A nanobody against a sterol carrier protein: reading an interface swap by swap

Some protein surfaces ask a binder to do two things at once. The surface considered here belongs to a putative sterol carrier protein from Aestuariispira, possibly one domain of a longer chain. Part of it is greasy, with methionines, a leucine and a phenylalanine exposed on helices. Beside that lie strands rich in lysine, whose long side chains are oily along their length but positively charged at the tip. A binder must cover the greasy part without leaving its own polar groups stranded, and must meet the lysines without adding to their charge.

The binder was a nanobody, a single antibody domain that reaches its target mainly through three loops, CDR1, CDR2 and CDR3. Every structure and every binding outcome described here was computed by a structure prediction model; none was measured in an experiment. Residues are numbered sequentially along each chain, not by an antibody scheme.

Target sequence: MTIESVESRISDLMAKNAPLNATIKFEFKDGGILVVESTEEVSGIAHEDGPADCTVKVKSTDLVKMMDGKLDPMLAFTMGKLKVKGDMGVAMKLTKFFE

Starting nanobody sequence: QVQLQESGGGLVQAGGSLRLSCAASGNTLSIFLMGWYRQAPGKEREFVAGIIRDGSTYYADSVKGRFTISRDNAKNTVYLQMNSLKPEDTAVYYCAVILIDPSGRVWNELYWGQGTQVTVSS

Computed backbone of the complex, before any changes:
């Protein structure tokens, strides 16, 4: 089961990086969601579905590969491993977290 | 409803250069990214380079330092300058766009051109 480990990894990345100033929802193809809020005032991750500026659909294992630097996020998007709706500018900011 | 027209492919010697262009027409206001993908025989289509609305550019590792993407916003046209070409660059090169759904209710879509052949001989 990888959702808790994915959440931990995202939390670590949020701590290392400047705020996105957005809410991002991850919908995992293998089940589950994480709603990540990242602003200068609020930083947190929820498991309950909610509104988001940007929604990303991806396998949890592919997201981990991206966070490990083993899968380029732009490449993942173009290969169909990662789908995005909402604010694409927010999605592009997220790719900087994975550097 | 976006139409993509590619040009500039051809046969070139290793070490040479080519310049690809792709013009978009139709509903171009929805375009977020314009870029290039390629497919070599027997291989999957792969990302090469892209440029997004704010002017930021992205490149596959295999082409960094050799290829440059640029855009003419007045013409909705993107260019791929390909320098120091290698036989491994031989492929059909596809122009592609990512269209944003302004409602945010449907997934953003990737659309392809018809492709232009680039052949790099040794």
């Amino acid at each position: 089961m990888t959702i808790e480990s994915v959440e931990s990894r995202i939390s670590d990345l949020m701590a290392k990086n400047a705020p996105l100033n957005a809410t991002i929802k991850f919908e995992f193809k293998d089940g589950g969601i994480l709603v990540v809020e990242s602003t200068e005032e609020v930083s947190g991750i929820a498991h309950e579905d909610g509104p988001a500026d940007c929604t990303v659909k991806v396998k949890s294992t592919d997201l981990v590969k991206m966070m490990d630097g083993k899968l380029d996020p732009m490449l993942a998007f173009t290969m169909g491993k990662l789908k995005v709706k909402g604010d694409m500018g927010v999605a592009m900011k997220l790719t900087k977290f994975f550097e | 409803q976006v139409q993509l027209q590619e040009s500039g492919g051809g046969l070139v010697q290793a070490g040479g250069s080519l310049r690809l262009s792709c013009a978009a027409s139709g509903n171009t206001l929805s375009i977020f990214l314009m870029g290039w993908y390629r497919q070599a025989p027997g291989k999957e289509r792969e990302f090469v380079a892209g440029i997004i609305r704010d002017g930021s550019t992205y490149y596959a590792d295999s082409v960094k330092g050799r290829f440059t993407i640029s855009r003419d916003n007045a013409k909705n046209t993107v260019y791929l300058q390909m320098n120091s070409l290698k036989p491994e660059d031989t492929a059909v090169y596809y122009c592609a766009v990512i269209l944003i759904d302004p409602s945010g209710r449907v997934w953003n879509e990737l659309y392809w051109g018809q492709g232009t052949q680039v052949t790099v001989s040794s």

In the starting pose, the nanobody's Phe32 in CDR1 covered the target's Met88 and Met92, while Ile98 in CDR3 met Phe77. Tyr37 and Phe47, from the framework, lay against the helix around Thr78. Each design below carried two swaps and was compared with the working design, the best found up to that point.

The first design combined p.Tyr58Trp in CDR2 with p.Trp107Gln in CDR3. Tyr58 had rested on the target's Met74. Trp107 had spread across two neighboring strands, touching Thr55, Lys57, Lys83, Val84 and Lys85. Predicted affinity for the p.Tyr58Trp and p.Trp107Gln variant went down by a large margin, and the starting design remained the working design. The model found no placement reliable enough to read new contacts from. Glutamine is smaller than tryptophan and lacks its aromatic surface, which may have mattered, but the two swaps could not be separated.

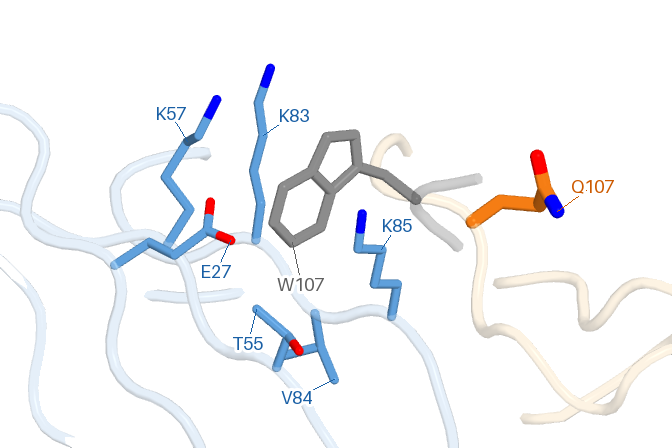
Close-up of p.Trp107Gln laid onto the earlier design's pose, with the old side chain in gray, the new one in orange and target residues Glu27, Thr55, Lys57, Lys83, Val84 and Lys85 in blue. The close-ups each come from a single predicted structure, whose polar contacts are dashed; only those that persist from model to model count as bonds in the text.

The next design changed two CDR3 residues, p.Ile100Pro and p.Leu110Thr. Ile100 had touched the target's Met88, and Leu110 had only grazed Thr78. Under this pair, the interface with the target was predicted to become much stronger, and both swaps were carried forward. Pro100 kept the contact with Met88. Thr110 settled against Thr78, and its side chain hydrogen-bonded to that residue's backbone. Nearby, Tyr37 gained a hydrogen bond to the backbone of Met74 and a contact with Leu75, while Tyr58 moved from Met74 to Lys96 and Phe47 left Thr78. Threonine's smaller size may have allowed the closer fit at Thr78, though proline's share is unknown.

Two more CDR3 positions were altered together in p.Arg105Leu and p.Asn108His. Arg105 had brushed the target's Lys85. Asn108 had touched Met88, formed backbone hydrogen bonds with Lys83 and Val84, and used its side chain to reach the backbone of Val84. For this variant, the binding affinity was predicted to improve plainly, and both swaps joined the working design. Leu105 still only brushed Lys85. His108 kept the backbone pairing with Val84, its side chain hydrogen-bonded to the backbones of Phe77 and Val84, and it now lay against Phe77, Lys83 and Met88. Histidine probably helped by offering both a broad ring and polar atoms, but the leucine may have contributed too.

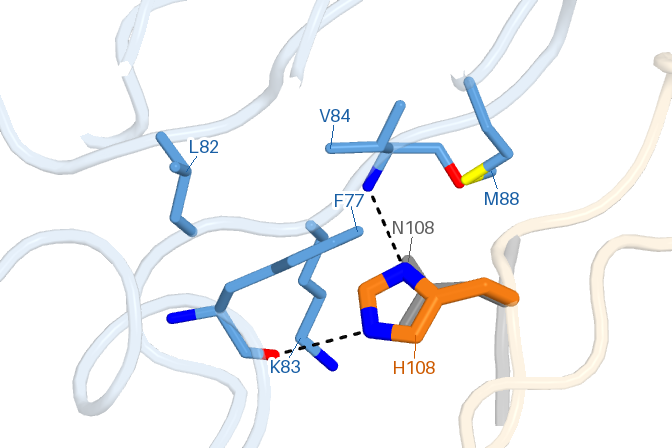
Close-up of p.Asn108His among target residues Phe77, Leu82, Lys83, Val84 and Met88.

The following design paired p.Leu33Phe in CDR1 with p.His108Ser in CDR3. Leu33 had rested on the target's Met74, and His108 held the contacts just described. As a result of p.Leu33Phe and p.His108Ser, affinity was predicted to decrease, so the working design stood. Phe33 still covered Met74. Ser108 kept its hydrogen bonds to Val84 but lost Phe77, Lys83 and Met88, even as Trp107 picked up Glu27 and Val56. Serine was probably too small to fill the space histidine had occupied.

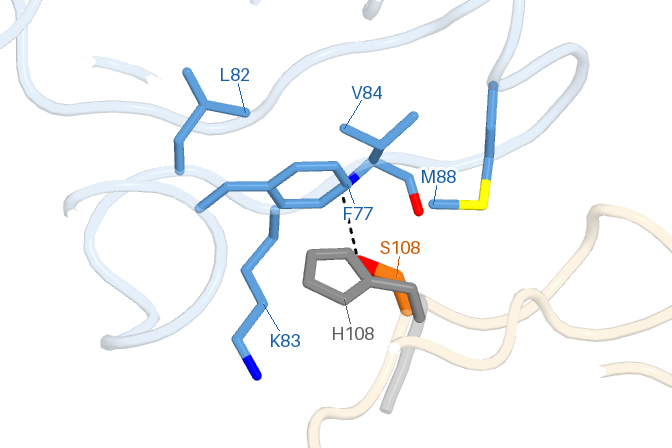
Close-up of p.His108Ser with target residues Phe77, Leu82, Lys83, Val84 and Met88.

Position 33 was changed again in p.Leu33Trp, this time with p.Val106Ile in CDR3. Leu33 touched Met74 on the target, and Val106 lay at the edge of Val84 and Lys85. Predicted affinity for the p.Leu33Trp and p.Val106Ile variant stayed about the same, and neither swap was kept. Trp33 reached Met92 as well as Met74, Tyr58 touched Met74 again, and Ile106 sat much as valine had. The contacts do not explain why this extra coverage brought no predicted gain.

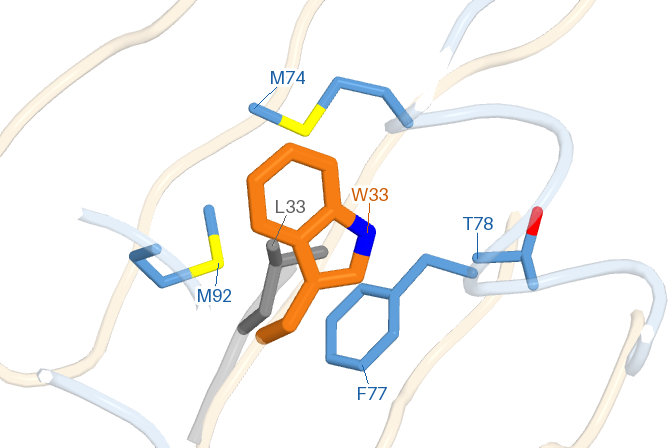
Close-up of p.Leu33Trp facing target residues Met74, Phe77, Thr78 and Met92.

The same tryptophan was then combined with p.Arg53Ser in CDR2. Arg53 had made no lasting contact with the target, while Leu33 rested on Met74. Under p.Leu33Trp and p.Arg53Ser, the interface with the target was predicted to become neither clearly stronger nor clearly weaker, and the working design was unchanged. Trp33 again covered Met74 and Met92, and Tyr58 regained Met74. Ser53 stayed clear of the target, and His108 lost its hydrogen bond to the backbone of Phe77. Removing an arginine that touched nothing would be expected to matter little.

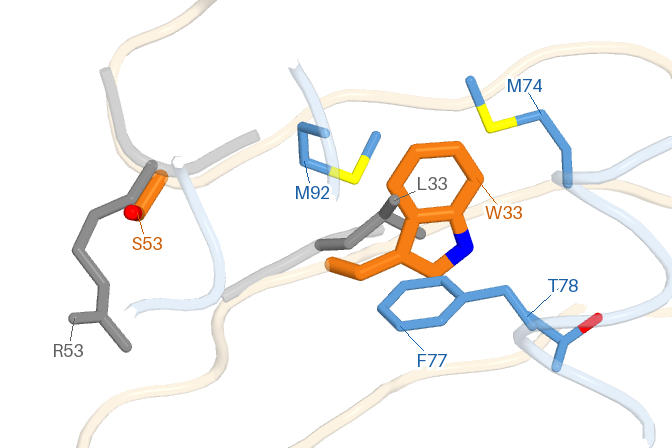
Close-up of p.Leu33Trp, from the design that also carried p.Arg53Ser, near target residues Met74, Phe77, Thr78 and Met92.

In another pairing, p.Leu33Trp came with p.Gly55Arg, also in CDR2. Gly55 had no lasting contact with the target; Leu33 had its usual one with Met74. For the p.Leu33Trp and p.Gly55Arg variant, the binding affinity was predicted to decline, and neither swap was kept. Trp33 touched Met74 and Met92 as before, and Arg55 made no lasting contact. The contacts do not account for the loss. Since Trp33 had cost nothing noticeable in two other pairings, the arginine is the likelier source, though this is not proven.

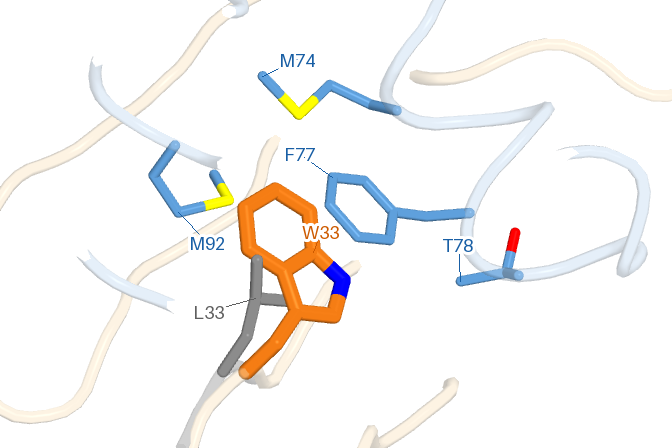
Close-up of p.Leu33Trp, from the design that also carried p.Gly55Arg, near target residues Met74, Phe77, Thr78 and Met92.

CDR3 was revisited with p.Pro100Leu and p.Leu105Phe. Pro100 touched the target's Met88, and Leu105 skimmed Lys85. As a result of these swaps, affinity was predicted to decrease, and the working design kept its proline and leucine. Both new residues held the contacts of the old ones, while His108 lost its contact with Phe77. That one change is not enough to explain the decline, nor to say which swap caused it.

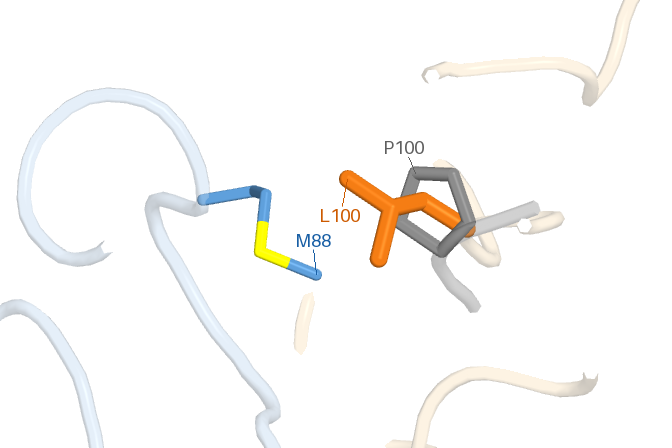
Close-up of p.Pro100Leu beside target residue Met88.

The next pair was p.Tyr58Phe in CDR2 and p.Thr110Leu in CDR3. In the working design, Tyr58 rested on the target's Met92 and Lys96, and Thr110 touched and hydrogen-bonded to Thr78. Predicted affinity for the p.Tyr58Phe and p.Thr110Leu variant went down by a large margin, so both original residues stayed. Phe58 held nothing on the target, and Leu110 merely grazed Thr78. Tyr37 lost its hydrogen bonds to Met74 and Thr78 and its contact with Leu75, while His108 gained Lys85 and a hydrogen bond to the backbone of Gly86. Leucine's greater bulk at 110 may have disturbed this corner, but the change at 58 could equally be involved.

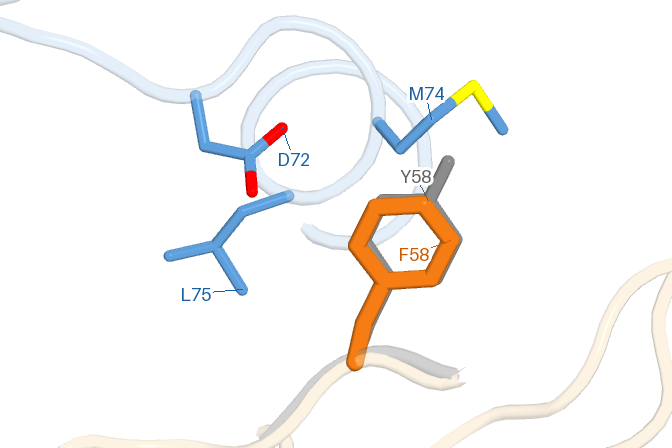
Close-up of p.Tyr58Phe, with the old binder laid onto the new pose, near target residues Asp72, Met74 and Leu75.

Two residues at the margins were changed in p.Thr57Val, in CDR2, and p.Gly104Ser, in CDR3. Thr57 had no lasting contact with the target, and Gly104 passed close to Lys85 and Gly86. Under p.Thr57Val and p.Gly104Ser, the interface with the target was predicted to become weaker, and neither swap was adopted. Val57 and Ser104 occupied the same surroundings as their predecessors, so the contacts offer no explanation.

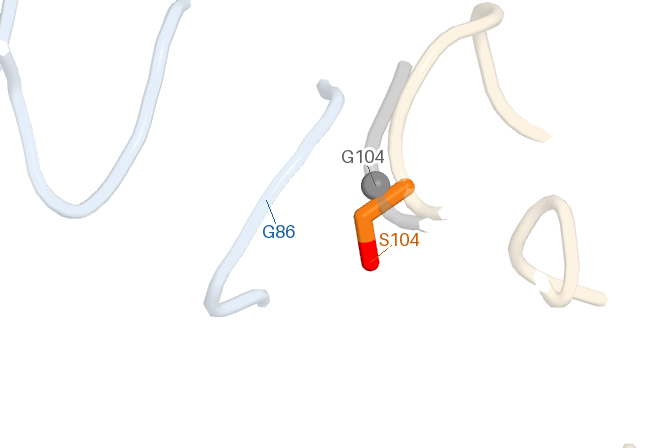
Close-up of p.Gly104Ser beside target residue Gly86.

A charged residue was introduced in p.Tyr58Glu, accompanied by p.Ile98Val in CDR3. Tyr58 covered the target's Met92 and Lys96, and Ile98 lay against Phe77 and Thr78. For the p.Tyr58Glu and p.Ile98Val variant, the binding affinity was predicted to decline, leaving the working design in place. Glu58 formed a salt bridge with Lys96 but came near the like charge of the target's Glu99. Val98 kept both its contacts and Leu33 gained Phe77, while Tyr37 lost its hydrogen bond to the backbone of Met74. Glutamate has no aromatic ring to cover Met92, a likely part of the cost.

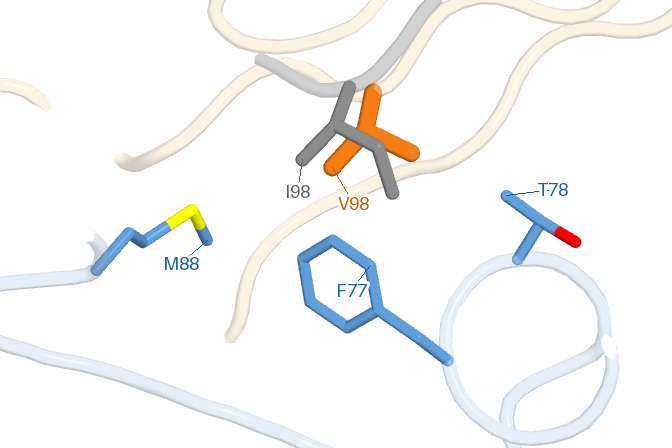
Close-up of p.Ile98Val against target residues Phe77, Thr78 and Met88.

Another design joined p.Thr57Leu in CDR2 to p.Val106Ile in CDR3. Thr57 made no lasting contact with the target, and Val106 grazed Val84 and Lys85. As a result of p.Thr57Leu and p.Val106Ile, affinity was predicted to hold about level, and neither swap was carried forward. Leu57 remained off the target and Ile106 still sat at the edge of the same two residues. Tyr37 added Met74 and Arg45 reached Leu75, with no visible benefit. Isoleucine is only slightly larger than valine, which fits the small effect.

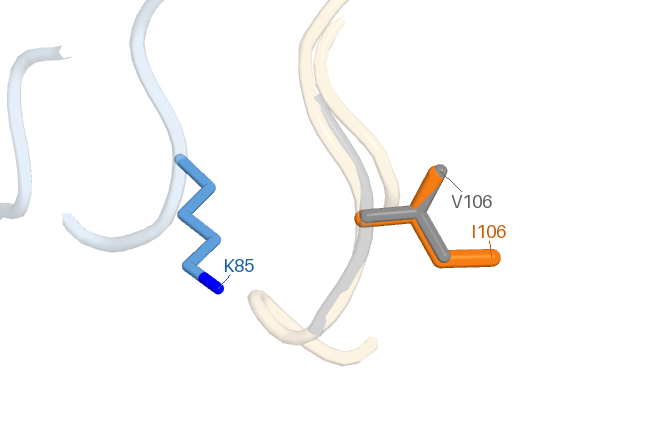
Close-up of p.Val106Ile near target residue Lys85.

The histidine position was tested again with p.His108Met, together with p.Leu105Tyr. His108 gripped the target's Phe77, Lys83, Val84 and Met88, and Leu105 brushed Lys85. Predicted affinity for the p.Leu105Tyr and p.His108Met variant went down by a large margin, and the working design stood. Met108 kept Phe77, Met88 and the backbone pairing with Val84, but lost Lys83 and both side-chain hydrogen bonds. Tyr105 left Lys85, and Pro100 left Met88. Methionine can cover a greasy surface but cannot replace histidine's hydrogen bonds, a probable part of the loss.

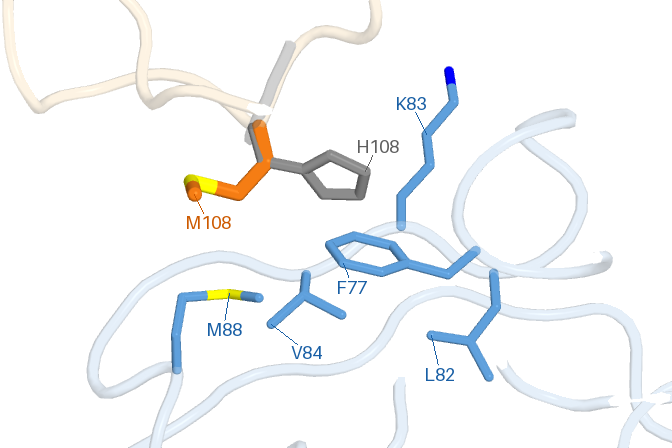
Close-up of p.His108Met among target residues Phe77, Leu82, Lys83, Val84 and Met88.

Polar replacements came next in CDR3, with p.Leu105Thr and p.Thr110Asp. Leu105 lay at the fringe of the target's Lys85, and Thr110 touched and hydrogen-bonded to Thr78. Under p.Leu105Thr and p.Thr110Asp, the interface with the target was predicted to become weaker, and neither swap was kept. Thr105 stayed at the fringe of Lys85. Asp110 still touched Thr78 but lost the hydrogen bond to its backbone. A negative charge probably suits this uncharged spot poorly.

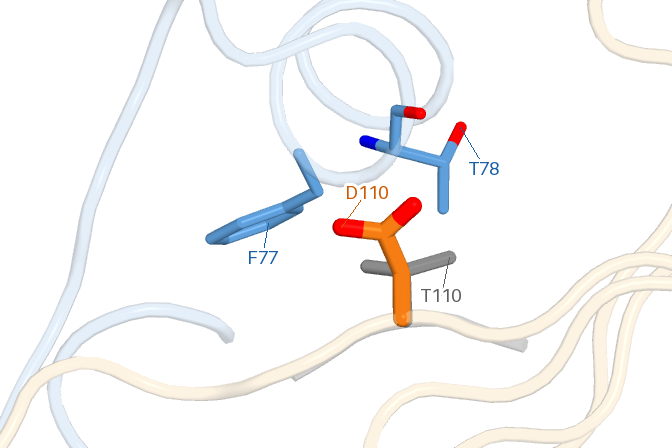
Close-up of p.Thr110Asp beside target residues Phe77 and Thr78.

Two large CDR3 contacts were altered at once in p.Ile98Arg and p.Trp107Ile. Ile98 rested on the target's Phe77 and Thr78, and Trp107 spanned Thr55, Lys57, Lys83, Val84 and Lys85. For the p.Ile98Arg and p.Trp107Ile variant, the binding affinity was predicted to decline greatly, so both original residues remained. The nanobody was placed elsewhere on the target. There Arg98 formed a salt bridge with Glu37, touched Ala46 and hydrogen-bonded to the backbones of Glu48 and Asp49, while Ile107 came only loosely near Glu7, Ile45 and His47. A charged arginine is a poor match for greasy Phe77, which may have helped unseat the original pose.

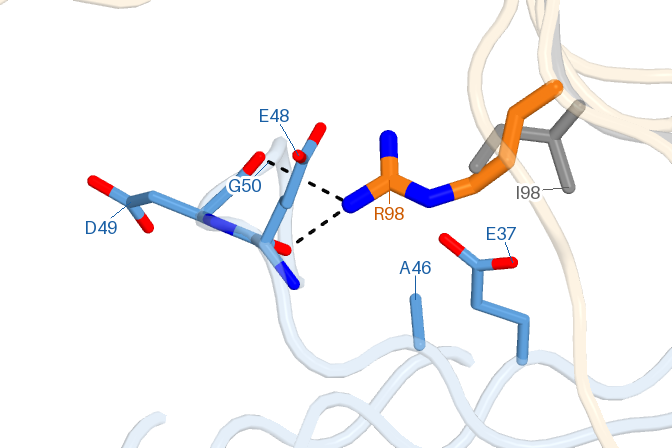
Close-up of p.Ile98Arg, with the old binder laid onto the new pose, near target residues Glu37, Ala46, Glu48, Asp49 and Gly50.

The next design changed CDR1 through p.Phe32Leu and CDR3 through p.Gly104Asn. Phe32 covered the target's Met88, Gly89 and Met92, while Gly104 skirted Lys85 and Gly86. As a result of p.Phe32Leu and p.Gly104Asn, affinity was predicted to decrease sharply, and the working design was retained. The model gave no dependable placement, so no new contacts can be described. Losing the aromatic ring over the methionines is a plausible cause, but the asparagine may share the blame.

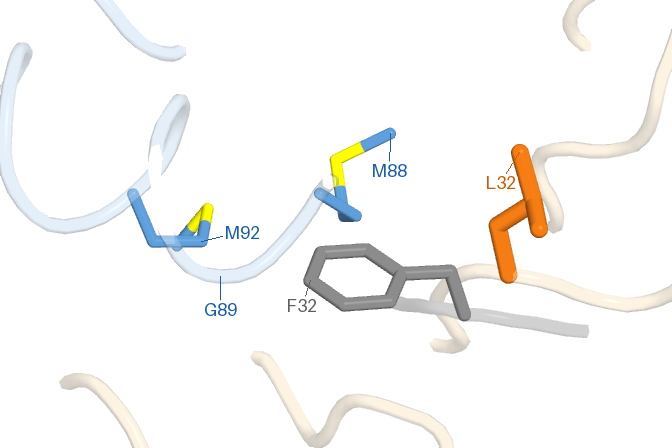
Close-up of p.Phe32Leu facing target residues Met88, Gly89 and Met92.

Position 108 received a positive charge in p.His108Arg, alongside p.Glu109Asp. His108 had its full set of contacts around the target's Phe77, Lys83, Val84 and Met88, and Glu109 had no lasting contact. Predicted affinity for the p.His108Arg and p.Glu109Asp variant went down by a large margin, and neither swap was kept. Here too the placement was too uncertain to interpret. Arginine's charge beside Lys83 would be expected to repel, though the second swap leaves some doubt.

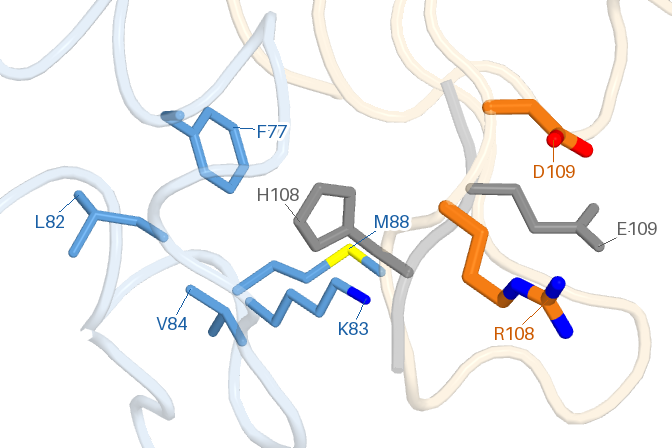
Close-up of p.His108Arg and p.Glu109Asp with target residues Phe77, Leu82, Lys83, Val84 and Met88.

Smaller or less polar side chains were combined in p.Leu105Gly and p.Thr110Val. Leu105 brushed the target's Lys85, and Thr110 touched Thr78 and hydrogen-bonded to its backbone. Under p.Leu105Gly and p.Thr110Val, the interface with the target was predicted to become neither clearly stronger nor clearly weaker, and the working design stayed as it was. Gly105 remained near Lys85. Val110 still touched Thr78 without the hydrogen bond, Tyr37 gained Met74, and His108 lost Phe77. Valine is close to threonine in size, which suggests that at 110 a compact shape counts for more than the hydrogen bond.

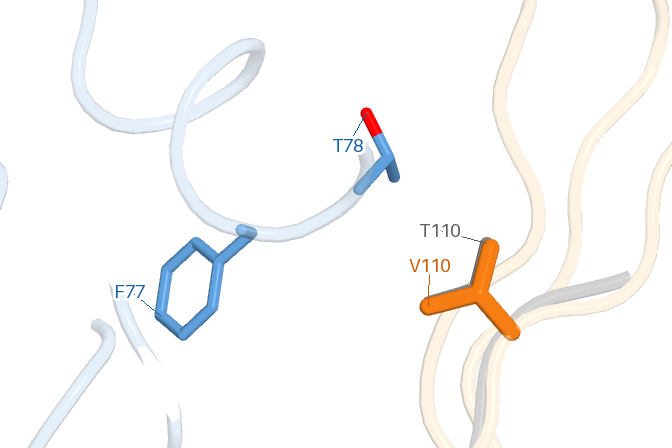
Close-up of p.Thr110Val beside target residues Phe77 and Thr78.

A further design placed p.Val106Tyr next to p.His108Asn, which restored the original residue at 108. Val106 grazed the target's Val84 and Lys85, and His108 made its many contacts around Phe77 and Val84. For the p.Val106Tyr and p.His108Asn variant, the binding affinity was predicted to decline greatly, and neither swap was kept. Tyr106 spread over Lys57, Lys83, Val84 and Lys85. Asn108 touched Lys83 and hydrogen-bonded to the backbones of Leu82 and Val84. Trp107 left Thr55 for Phe77 and took over the backbone pairing with Val84, adding a hydrogen bond to the backbone of Gly86. Pro100 lost Met88, and Tyr37 lost its hydrogen bond to Met74. Tyrosine's bulk probably crowded its neighbors out of place.

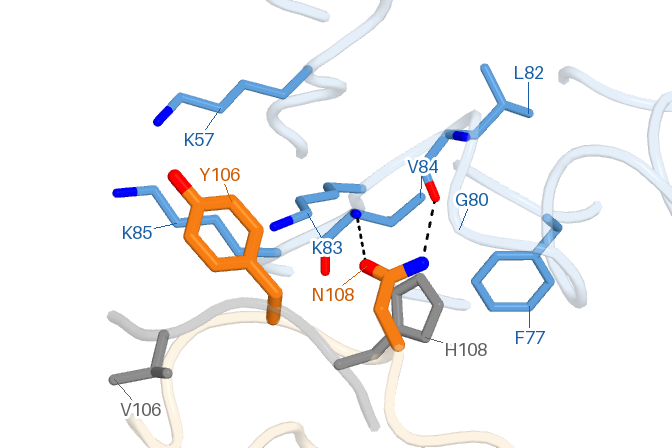
Close-up of p.His108Asn and p.Val106Tyr among target residues Lys57, Phe77, Gly80, Leu82, Lys83, Val84 and Lys85.

The best design overall was therefore the one carrying p.Ile100Pro, p.Arg105Leu, p.Asn108His and p.Leu110Thr. Its binding was predicted to be much stronger than that of the starting nanobody, with moderate confidence in the modelled interface.

Final nanobody sequence: QVQLQESGGGLVQAGGSLRLSCAASGNTLSIFLMGWYRQAPGKEREFVAGIIRDGSTYYADSVKGRFTISRDNAKNTVYLQMNSLKPEDTAVYYCAVILPDPSGLVWHETYWGQGTQVTVSS

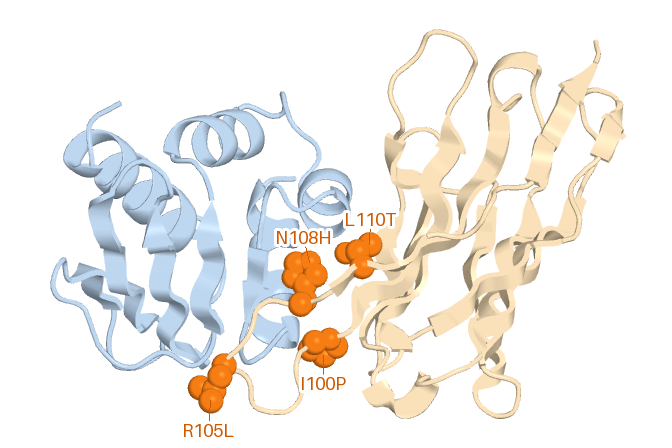
The whole final complex, with the target in pale blue, the binder in pale orange and the side chains that differ from the start shown as orange spheres.

Taken together, the predictions favor a binder that covers this target's methionines with aromatic rings and meets its lysine-rich strands with broad, uncharged surface. Phe32 lies over Met88, Gly89 and Met92, and Tyr58 over Met92 and Lys96. Trp107 spans the strands from Thr55 and Lys57 to Lys83, Val84 and Lys85. Designs that changed any of these three were all predicted to be weaker, though always with a second swap present. Position 33 is more forgiving: leucine and tryptophan seemed about equally good over Met74.

In CDR3, position 108 appears to want a side chain that offers both a ring and hydrogen bonds. Histidine does so, and designs with serine, methionine, arginine or asparagine in its place were all predicted to be worse. Position 110 favors a compact, uncharged residue against Thr78; threonine and valine looked similar, while leucine and aspartate came with losses. Position 98 suits a greasy residue facing Phe77 and Thr78. Proline at 100 belongs to the best design, but its own contribution was never isolated. Position 105 seems to need little, since glycine was tolerated there.

The predictions advise against arginine at 98 or 108, and give a weaker warning about arginine at 55. They also speak against a large ring at 106, where isoleucine was harmless, and against adding a side chain at Gly104, though partner swaps cloud both points. A new contact is not a gain in itself: the salt bridge from Glu58 and the wide reach of Tyr106 both appeared in designs predicted to bind less well. On this surface, the predictions reward side chains that fit together without displacing their neighbors.